# Tuning a nanobody against ribosomal protein uS19

The target is bacterial small ribosomal subunit protein uS19.

Target sequence: MAEKEIFVEPKLLKRITNMNEKGEKFLIKTWSRRSSVIQEMVGHTIAVYNGRIHVPVYVTRDMTGHKLGEFAPTRTFRGHGSKSKERSKAQK

Starting nanobody: QLQLVESGGGLVQAGGSMRLSCAASGTIEDALTGWHRQAPGKQRELVARIMYRWPHYDDSVKGRFTISRDNTKNTVYLQMNSLKVEDTAVYYCAALFFEEEIEERLIEYWGQGTQVTVSS

Folding the sequences together gives this model.
Amino acid sequence: MAEKEIFVEPKLLKRITNMNEKGEKFLIKTWSRRSSVIQEMVGHTIAVYNGRIHVPVYVTRDMTGHKLGEFAPTRTFRGHGSKSKERSKAQK
Amino acid sequence: QLQLVESGGGLVQAGGSMRLSCAASGTIEDALTGWHRQAPGKQRELVARIMYRWPHYDDSVKGRFTISRDNTKNTVYLQMNSLKVEDTAVYYCAALFFEEEIEERLIEYWGQGTQVTVSS
């Protein structure tokens, strides 16, 4: 049977567990993009590295089973937004 | 420094709909943005949050409210449908940034709120 492999960086897991025991919701900073989102993380805000900055990720139940890095996109900010077709702004 | 200005609140009958807007004075693309509400005599509670394309809703509004964001207009929206009297509250817009350079902490910006009153 194929089973999903679950990895959580040990330091991150320990911090989450300690905070849950104390009922605390401190901001947690991590570089561990490959850590899986687990139920114990739900309700926490985790600042996840995206290759340039840490971005705040509010962890929800729907995120469980995914990697933290999936919610902190690695691409840089797209400068002027989209390449939409609203190029017809020739006003006078 | 970032300013948030809510609009769109008012009086609406139960079962009705209302759309709130929150205009930010600067970019909110990398912010965790959302809406909170505070009813008289109660503590402020989370209604909905959105970061990039991932929304979250409190169970009390799931299926009735939709949060969205337009980063080109630096604006966060809350579409409220099937409104109930218990949705009556002051609704506040919030934008949360992780500050790395000075204190490595979450910096919160809040609007002044907009009243939503749902009558039966």

All structures and binding effects here are model predictions, so experiments might show something different.

## Round 1: E99D

Q: What happens when E99D shortens an acidic side chain in the nanobody's CDR3 loop?

A: Predicted binding is stronger, and Asp99 enters the working design. Neither residue holds a steady contact with the target, so the benefit may be indirect. Nearby, the binder's Glu103 gains a salt bridge to target Lys29 while Glu100 loses its own, suggesting that the loop settles differently.

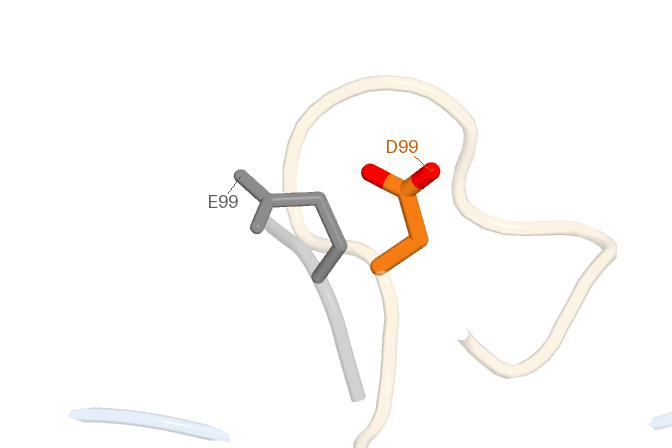
E99D, with the old side chain gray and the new one orange; target residues, blue in other close-ups, are too distant to appear. Each close-up shows one of several predicted models, with close polar atoms joined by dashes; the discussion ignores those that don't recur across predictions.

## Round 2: M51W

Q: How does M51W, which puts a bulky ring system in CDR2, fare?

A: It underperforms badly in silico, so Met51 stays. Methionine rests against the target's Val57, Tyr58 and Met63, whereas the tryptophan variant cannot be placed reliably on the target. The space is probably too tight for so large and rigid a side chain.

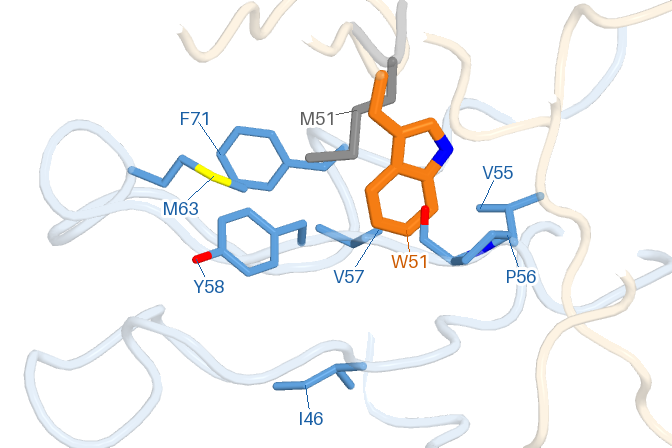
M51W laid onto the earlier design's pose, with target residues including Val57, Tyr58, Met63 and Phe71.

## Round 3: H56Y

Q: Does exchanging one CDR2 ring for another with H56Y matter?

A: Predicted binding is about the same, and His56 remains. Histidine touches the target's Thr60, and tyrosine reaches both Thr60 and Tyr58. An added contact does not necessarily make a better design.

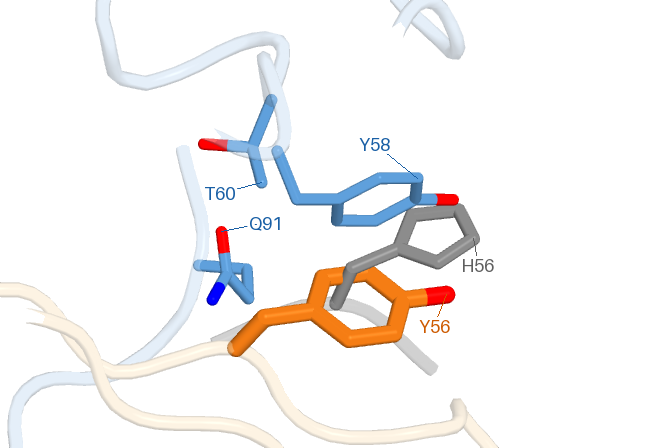
H56Y beside target Tyr58, Thr60 and Gln91.

## Round 4: D30M

Q: What does D30M do by trading a charge in CDR1 for a hydrophobic chain?

A: It makes little difference in silico and is set aside. Aspartate and methionine both lie against the target's Ile53 and Val55, so extra hydrophobicity alone seems to offer nothing here.

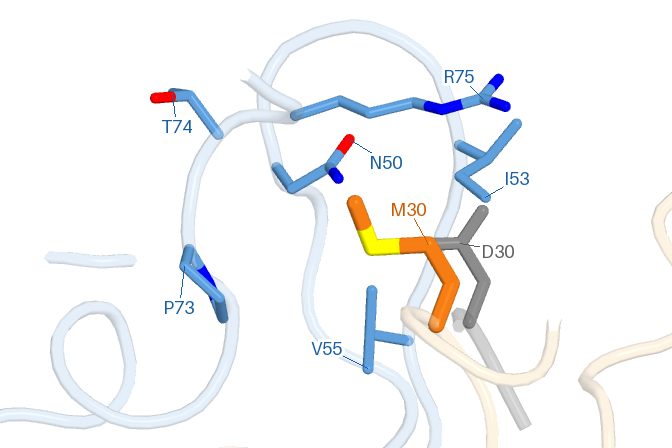
D30M with target residues including Asn50, Ile53 and Val55.

## Round 5: E100M

Q: And a similar exchange in CDR3, E100M?

A: Predicted binding is far weaker, so Glu100 is kept. It leans on the target's Ile53 and hydrogen bonds to both the backbone and side chain of His54. With methionine, no convincing bound arrangement emerges. Its length is similar, which points to the missing polar tip as the likely cause.

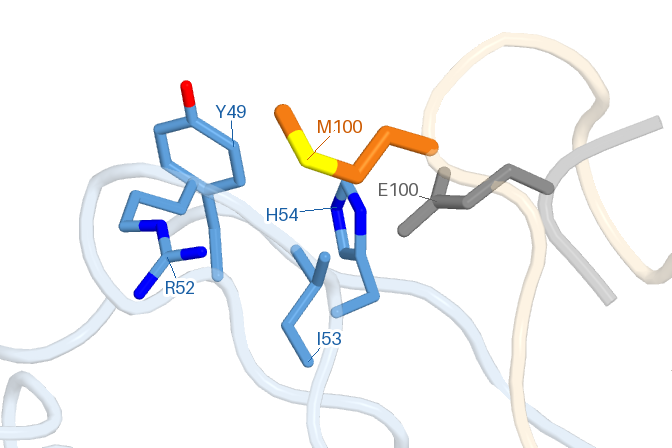
E100M near target Tyr49, Arg52, Ile53 and His54.

## Round 6: L32F

Q: How does CDR1 respond to an aromatic ring from L32F?

A: The variant is a poorer predicted binder and is dropped. Leucine touches the target's Pro56, and phenylalanine adds Tyr58. However, the binder's Met51 leaves target Val57 and Tyr58 for Val55, so the ring may gain its contact at a neighbor's expense.

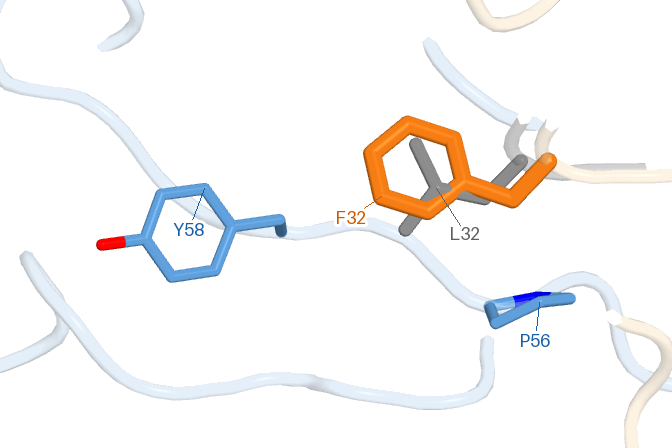
L32F beside target Pro56 and Tyr58.

## Round 7: R49S

Q: What follows when R49S cuts back a long, positive CDR2 side chain?

A: The two designs perform about equally in silico, and Arg49 stays. Arginine lies against the target's Tyr58, while serine has no lasting contact, and the binder's Met51 loses touch with Tyr58 too. These particular contacts appear dispensable.

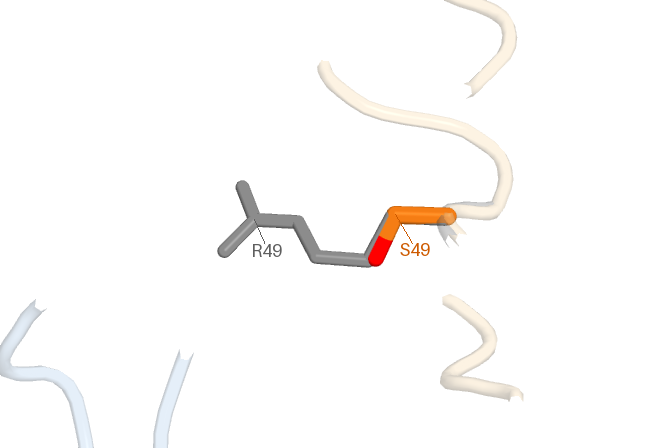
R49S with the old binder laid onto the new pose and no target residue close enough to draw.

## Round 8: L96I

Q: Does moving a side-chain branch in CDR3 with L96I have an effect?

A: Yes, predicted binding is weaker, and Leu96 is retained. Both residues only graze the target's Pro56, but with isoleucine the nanobody shifts and its Leu106 loses contact with that proline. Branching closer to the backbone may alter how the loop sits.

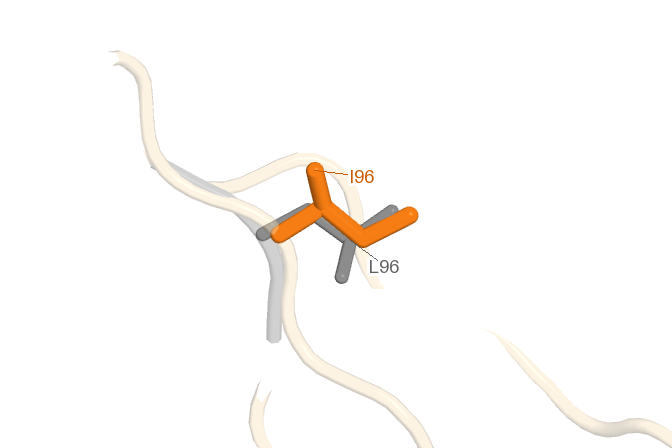
L96I, with no target residue near enough to show.

## Round 9: E100N

Q: What comes of E100N, which offers a shorter, neutral, polar side chain?

A: This variant underperforms the working design in silico and is not kept. Asparagine touches the target's Ile53 and His54 and preserves the hydrogen bond to the His54 backbone, but glutamate's bond to the histidine side chain is gone. Shorter reach is a plausible reason.

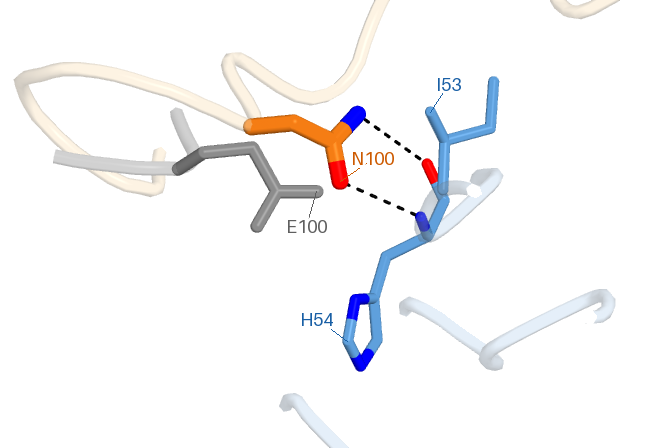
E100N next to target Ile53 and His54.

## Round 10: F98Q

Q: What if F98Q replaces a CDR3 ring with a polar amide?

A: The result is a far poorer predicted binder, so Phe98 stays. Its ring nestles among the target's Leu27, Lys29, Ala47 and His54, and the glutamine variant finds no dependable placement. An amide probably cannot replace the broad nonpolar surface that covers this patch.

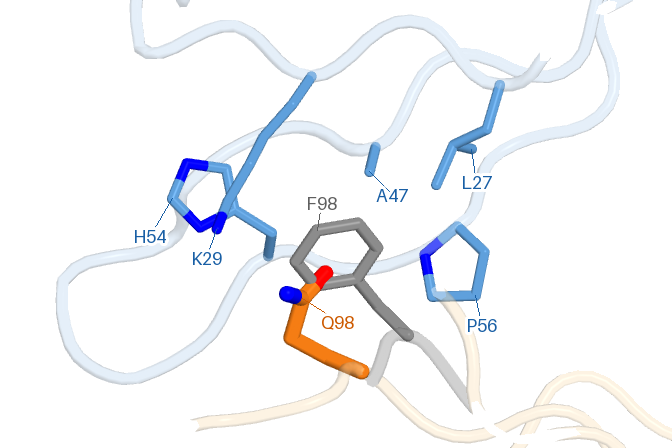
F98Q amid target Leu27, Lys29, Ala47, His54 and Pro56.

## Round 11: F97I

Q: Next door, how does the smaller but still hydrophobic F97I perform?

A: It underperforms severely in silico and is discarded. Phe97 only brushes the target's Pro56, yet with isoleucine the complex can no longer be predicted with confidence. The contacts do not explain this, though the ring might support the shape of CDR3.

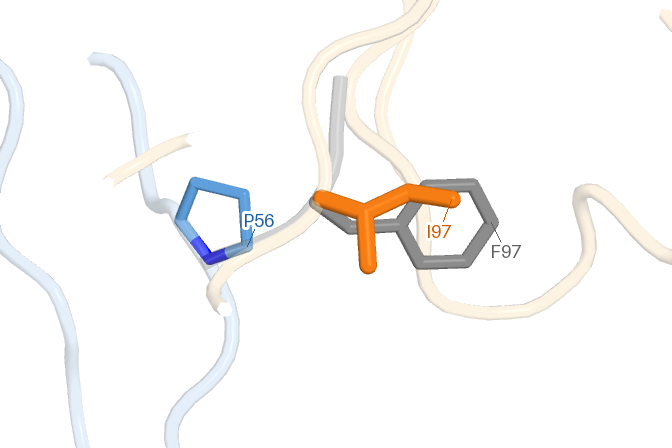
F97I near target Pro56.

## Round 12: D30E

Q: What does one extra carbon do in the CDR1 mutation D30E?

A: Predicted binding is much stronger, and Glu30 joins the working design. It keeps aspartate's contacts with the target's Ile53 and Val55, and adds a hydrogen bond to Asn50 and a salt bridge to Arg52. The binder's Trp54 also picks up target Met63. Since methionine changed little here, the gain likely needs length and charge together, bringing the carboxylate within easier reach of its partners.

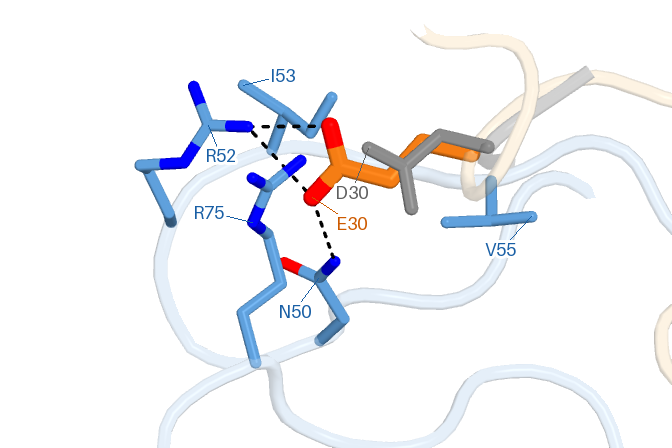
D30E with target Asn50, Arg52, Ile53, Val55 and Arg75.

## Round 13: E100S

Q: How does a small hydroxyl side chain fare in E100S?

A: Serine makes a much poorer predicted binder, leaving Glu100 in place. Where glutamate engages the target's Ile53 and His54, this variant yields no trustworthy binding geometry. Serine can form hydrogen bonds but is presumably too short to span the gap.

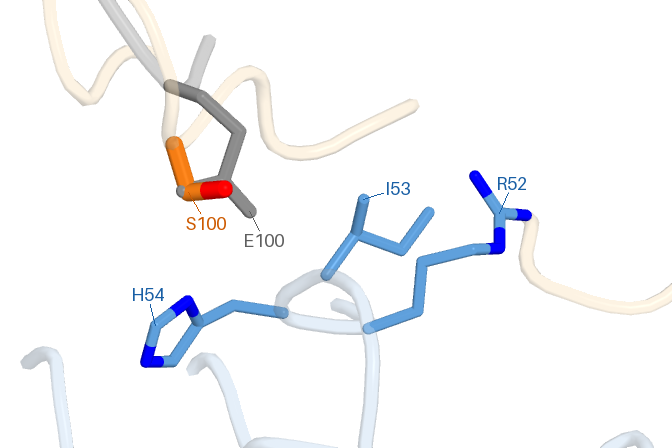
E100S laid onto the earlier design's pose, near target Arg52, Ile53 and His54.

## Round 14: M51T

Q: What is the effect of M51T, a smaller and more polar choice in CDR2?

A: It outperforms the working design in silico and is carried forward. Threonine keeps methionine's contacts with the target's Val57 and Met63, and replaces packing against Tyr58 with a hydrogen bond to that residue's backbone. The binder's Leu32 now touches Tyr58 as well. Together with the tryptophan result, this suggests that a compact residue fits best against this target strand.

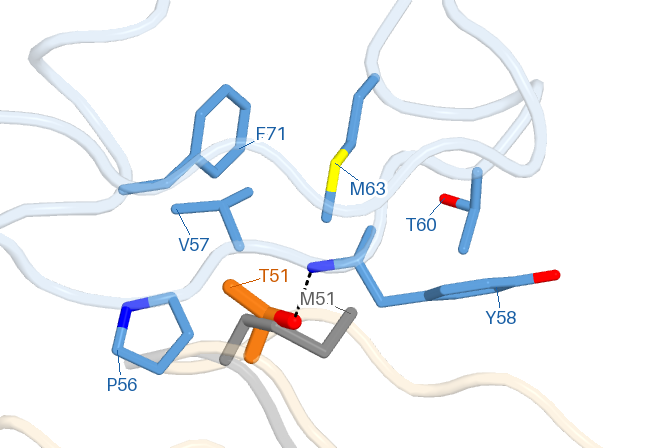
M51T among target residues including Pro56, Val57, Tyr58 and Met63.

## Round 15: L32M

Q: What happens when L32M gives CDR1 an unbranched, flexible chain?

A: Predicted binding is stronger, so the working design takes on Met32. Leucine touches the target's Pro56 and Tyr58, and methionine only Pro56, but the neighbors rearrange. The binder's Tyr52 gains a hydrogen bond to target Asn50 and contact with Val55. Its Thr51 switches backbone partners from target Tyr58 to Pro56 and lets go of Met63. Methionine's flexibility may let CDR2 settle more favorably.

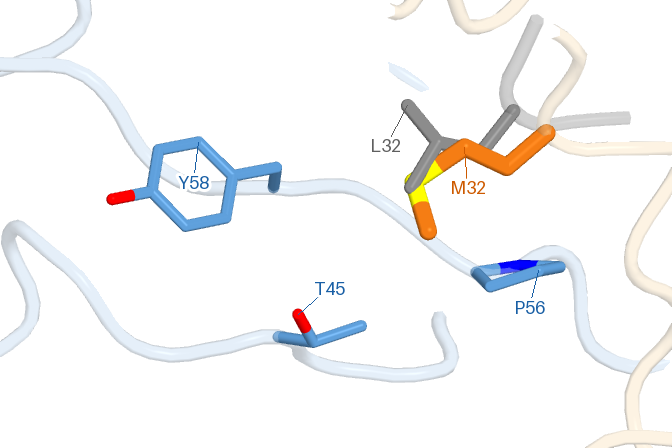
L32M beside target Thr45, Pro56 and Tyr58.

## Round 16: M32Y

Q: How does the same position take a hydroxyl-bearing ring with M32Y?

A: The variant underperforms by a wide margin in silico, and Met32 stays. Tyrosine still touches the target's Pro56, but the nanobody moves. Its Thr51 loses the bond to the Pro56 backbone, and its Tyr52 parts from target Asn50 and Val55. As with phenylalanine, a rigid ring here seems to displace CDR2.

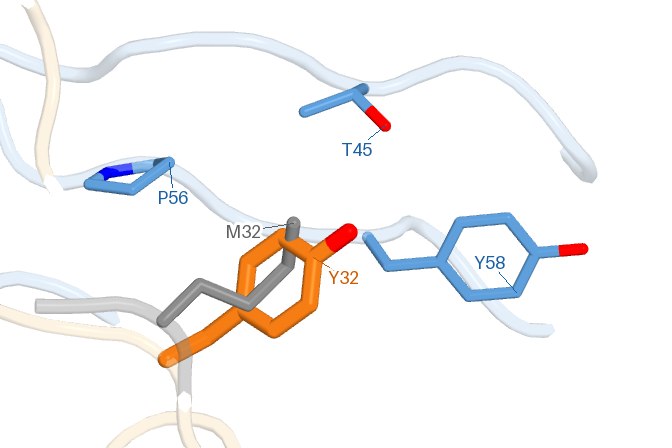
M32Y with target Thr45, Pro56 and Tyr58.

## Round 17: E100Y

Q: What does E100Y change by putting a long, neutral, polar aromatic in CDR3?

A: Predicted binding is essentially unchanged, so Glu100 remains. Tyrosine rests on the target's His54 instead of Ile53, and hydrogen bonds to both the backbone and side chain of His54 persist. Set beside methionine, asparagine and serine, this implies that reach and hydrogen bonding matter more than charge.

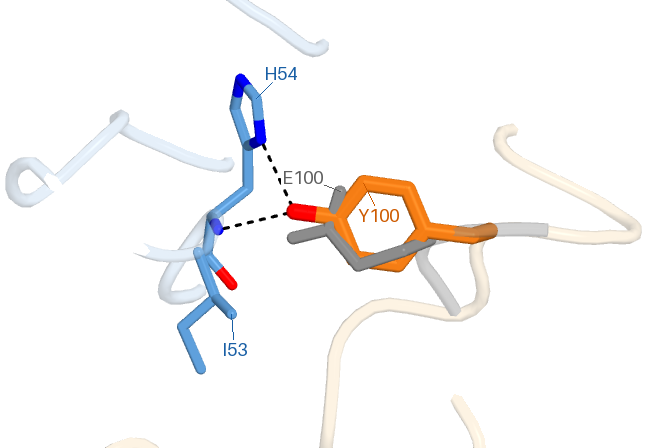
E100Y beside target Ile53 and His54.

## The final design: D30E, L32M, M51T and E99D

The best design combines these four mutations. It is a far better predicted binder than the starting nanobody, and its interface is modelled with confidence.

Final sequence: QLQLVESGGGLVQAGGSMRLSCAASGTIEEAMTGWHRQAPGKQRELVARITYRWPHYDDSVKGRFTISRDNTKNTVYLQMNSLKVEDTAVYYCAALFFDEEIEERLIEYWGQGTQVTVSS

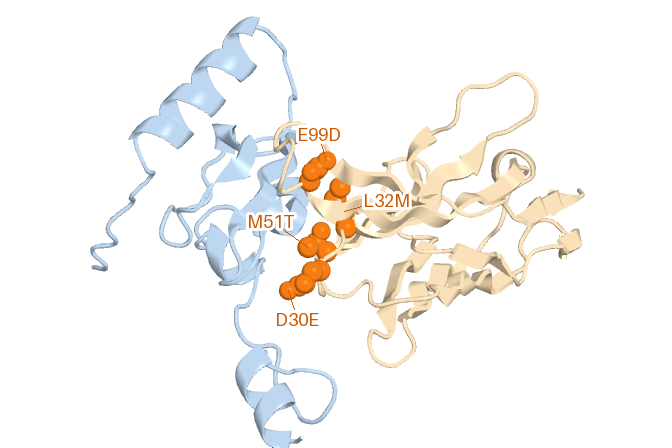
The final complex, with the target pale blue, the binder pale orange and side chains that differ from the start as orange spheres.

## What uS19 wants from a binder

In CDR1, the predictions favor a long acidic residue at position 30 to meet the target's Asn50 and Arg52, and flexible methionine at 32 over target Pro56. In CDR2, they favor compact threonine at 51, bonded to the target's backbone. The binder's Tyr52 and Trp54 cover the surface around target Phe71 and Pro73, though no mutation tests them, while positions 49 and 56 tolerate the replacements tried.

In CDR3, predicted binding relies on Phe98 against the target patch around Leu27 and Ala47, and on a long hydrogen-bonding residue at 100, glutamate or tyrosine, facing target His54. The binder's Leu96, Phe97 and Asp99 are preferred despite having little or no direct contact.

The predictions argue against aromatic rings at binder position 32, tryptophan at 51, isoleucine at 96 or 97, a polar amide at 98, and short or nonpolar side chains at 100.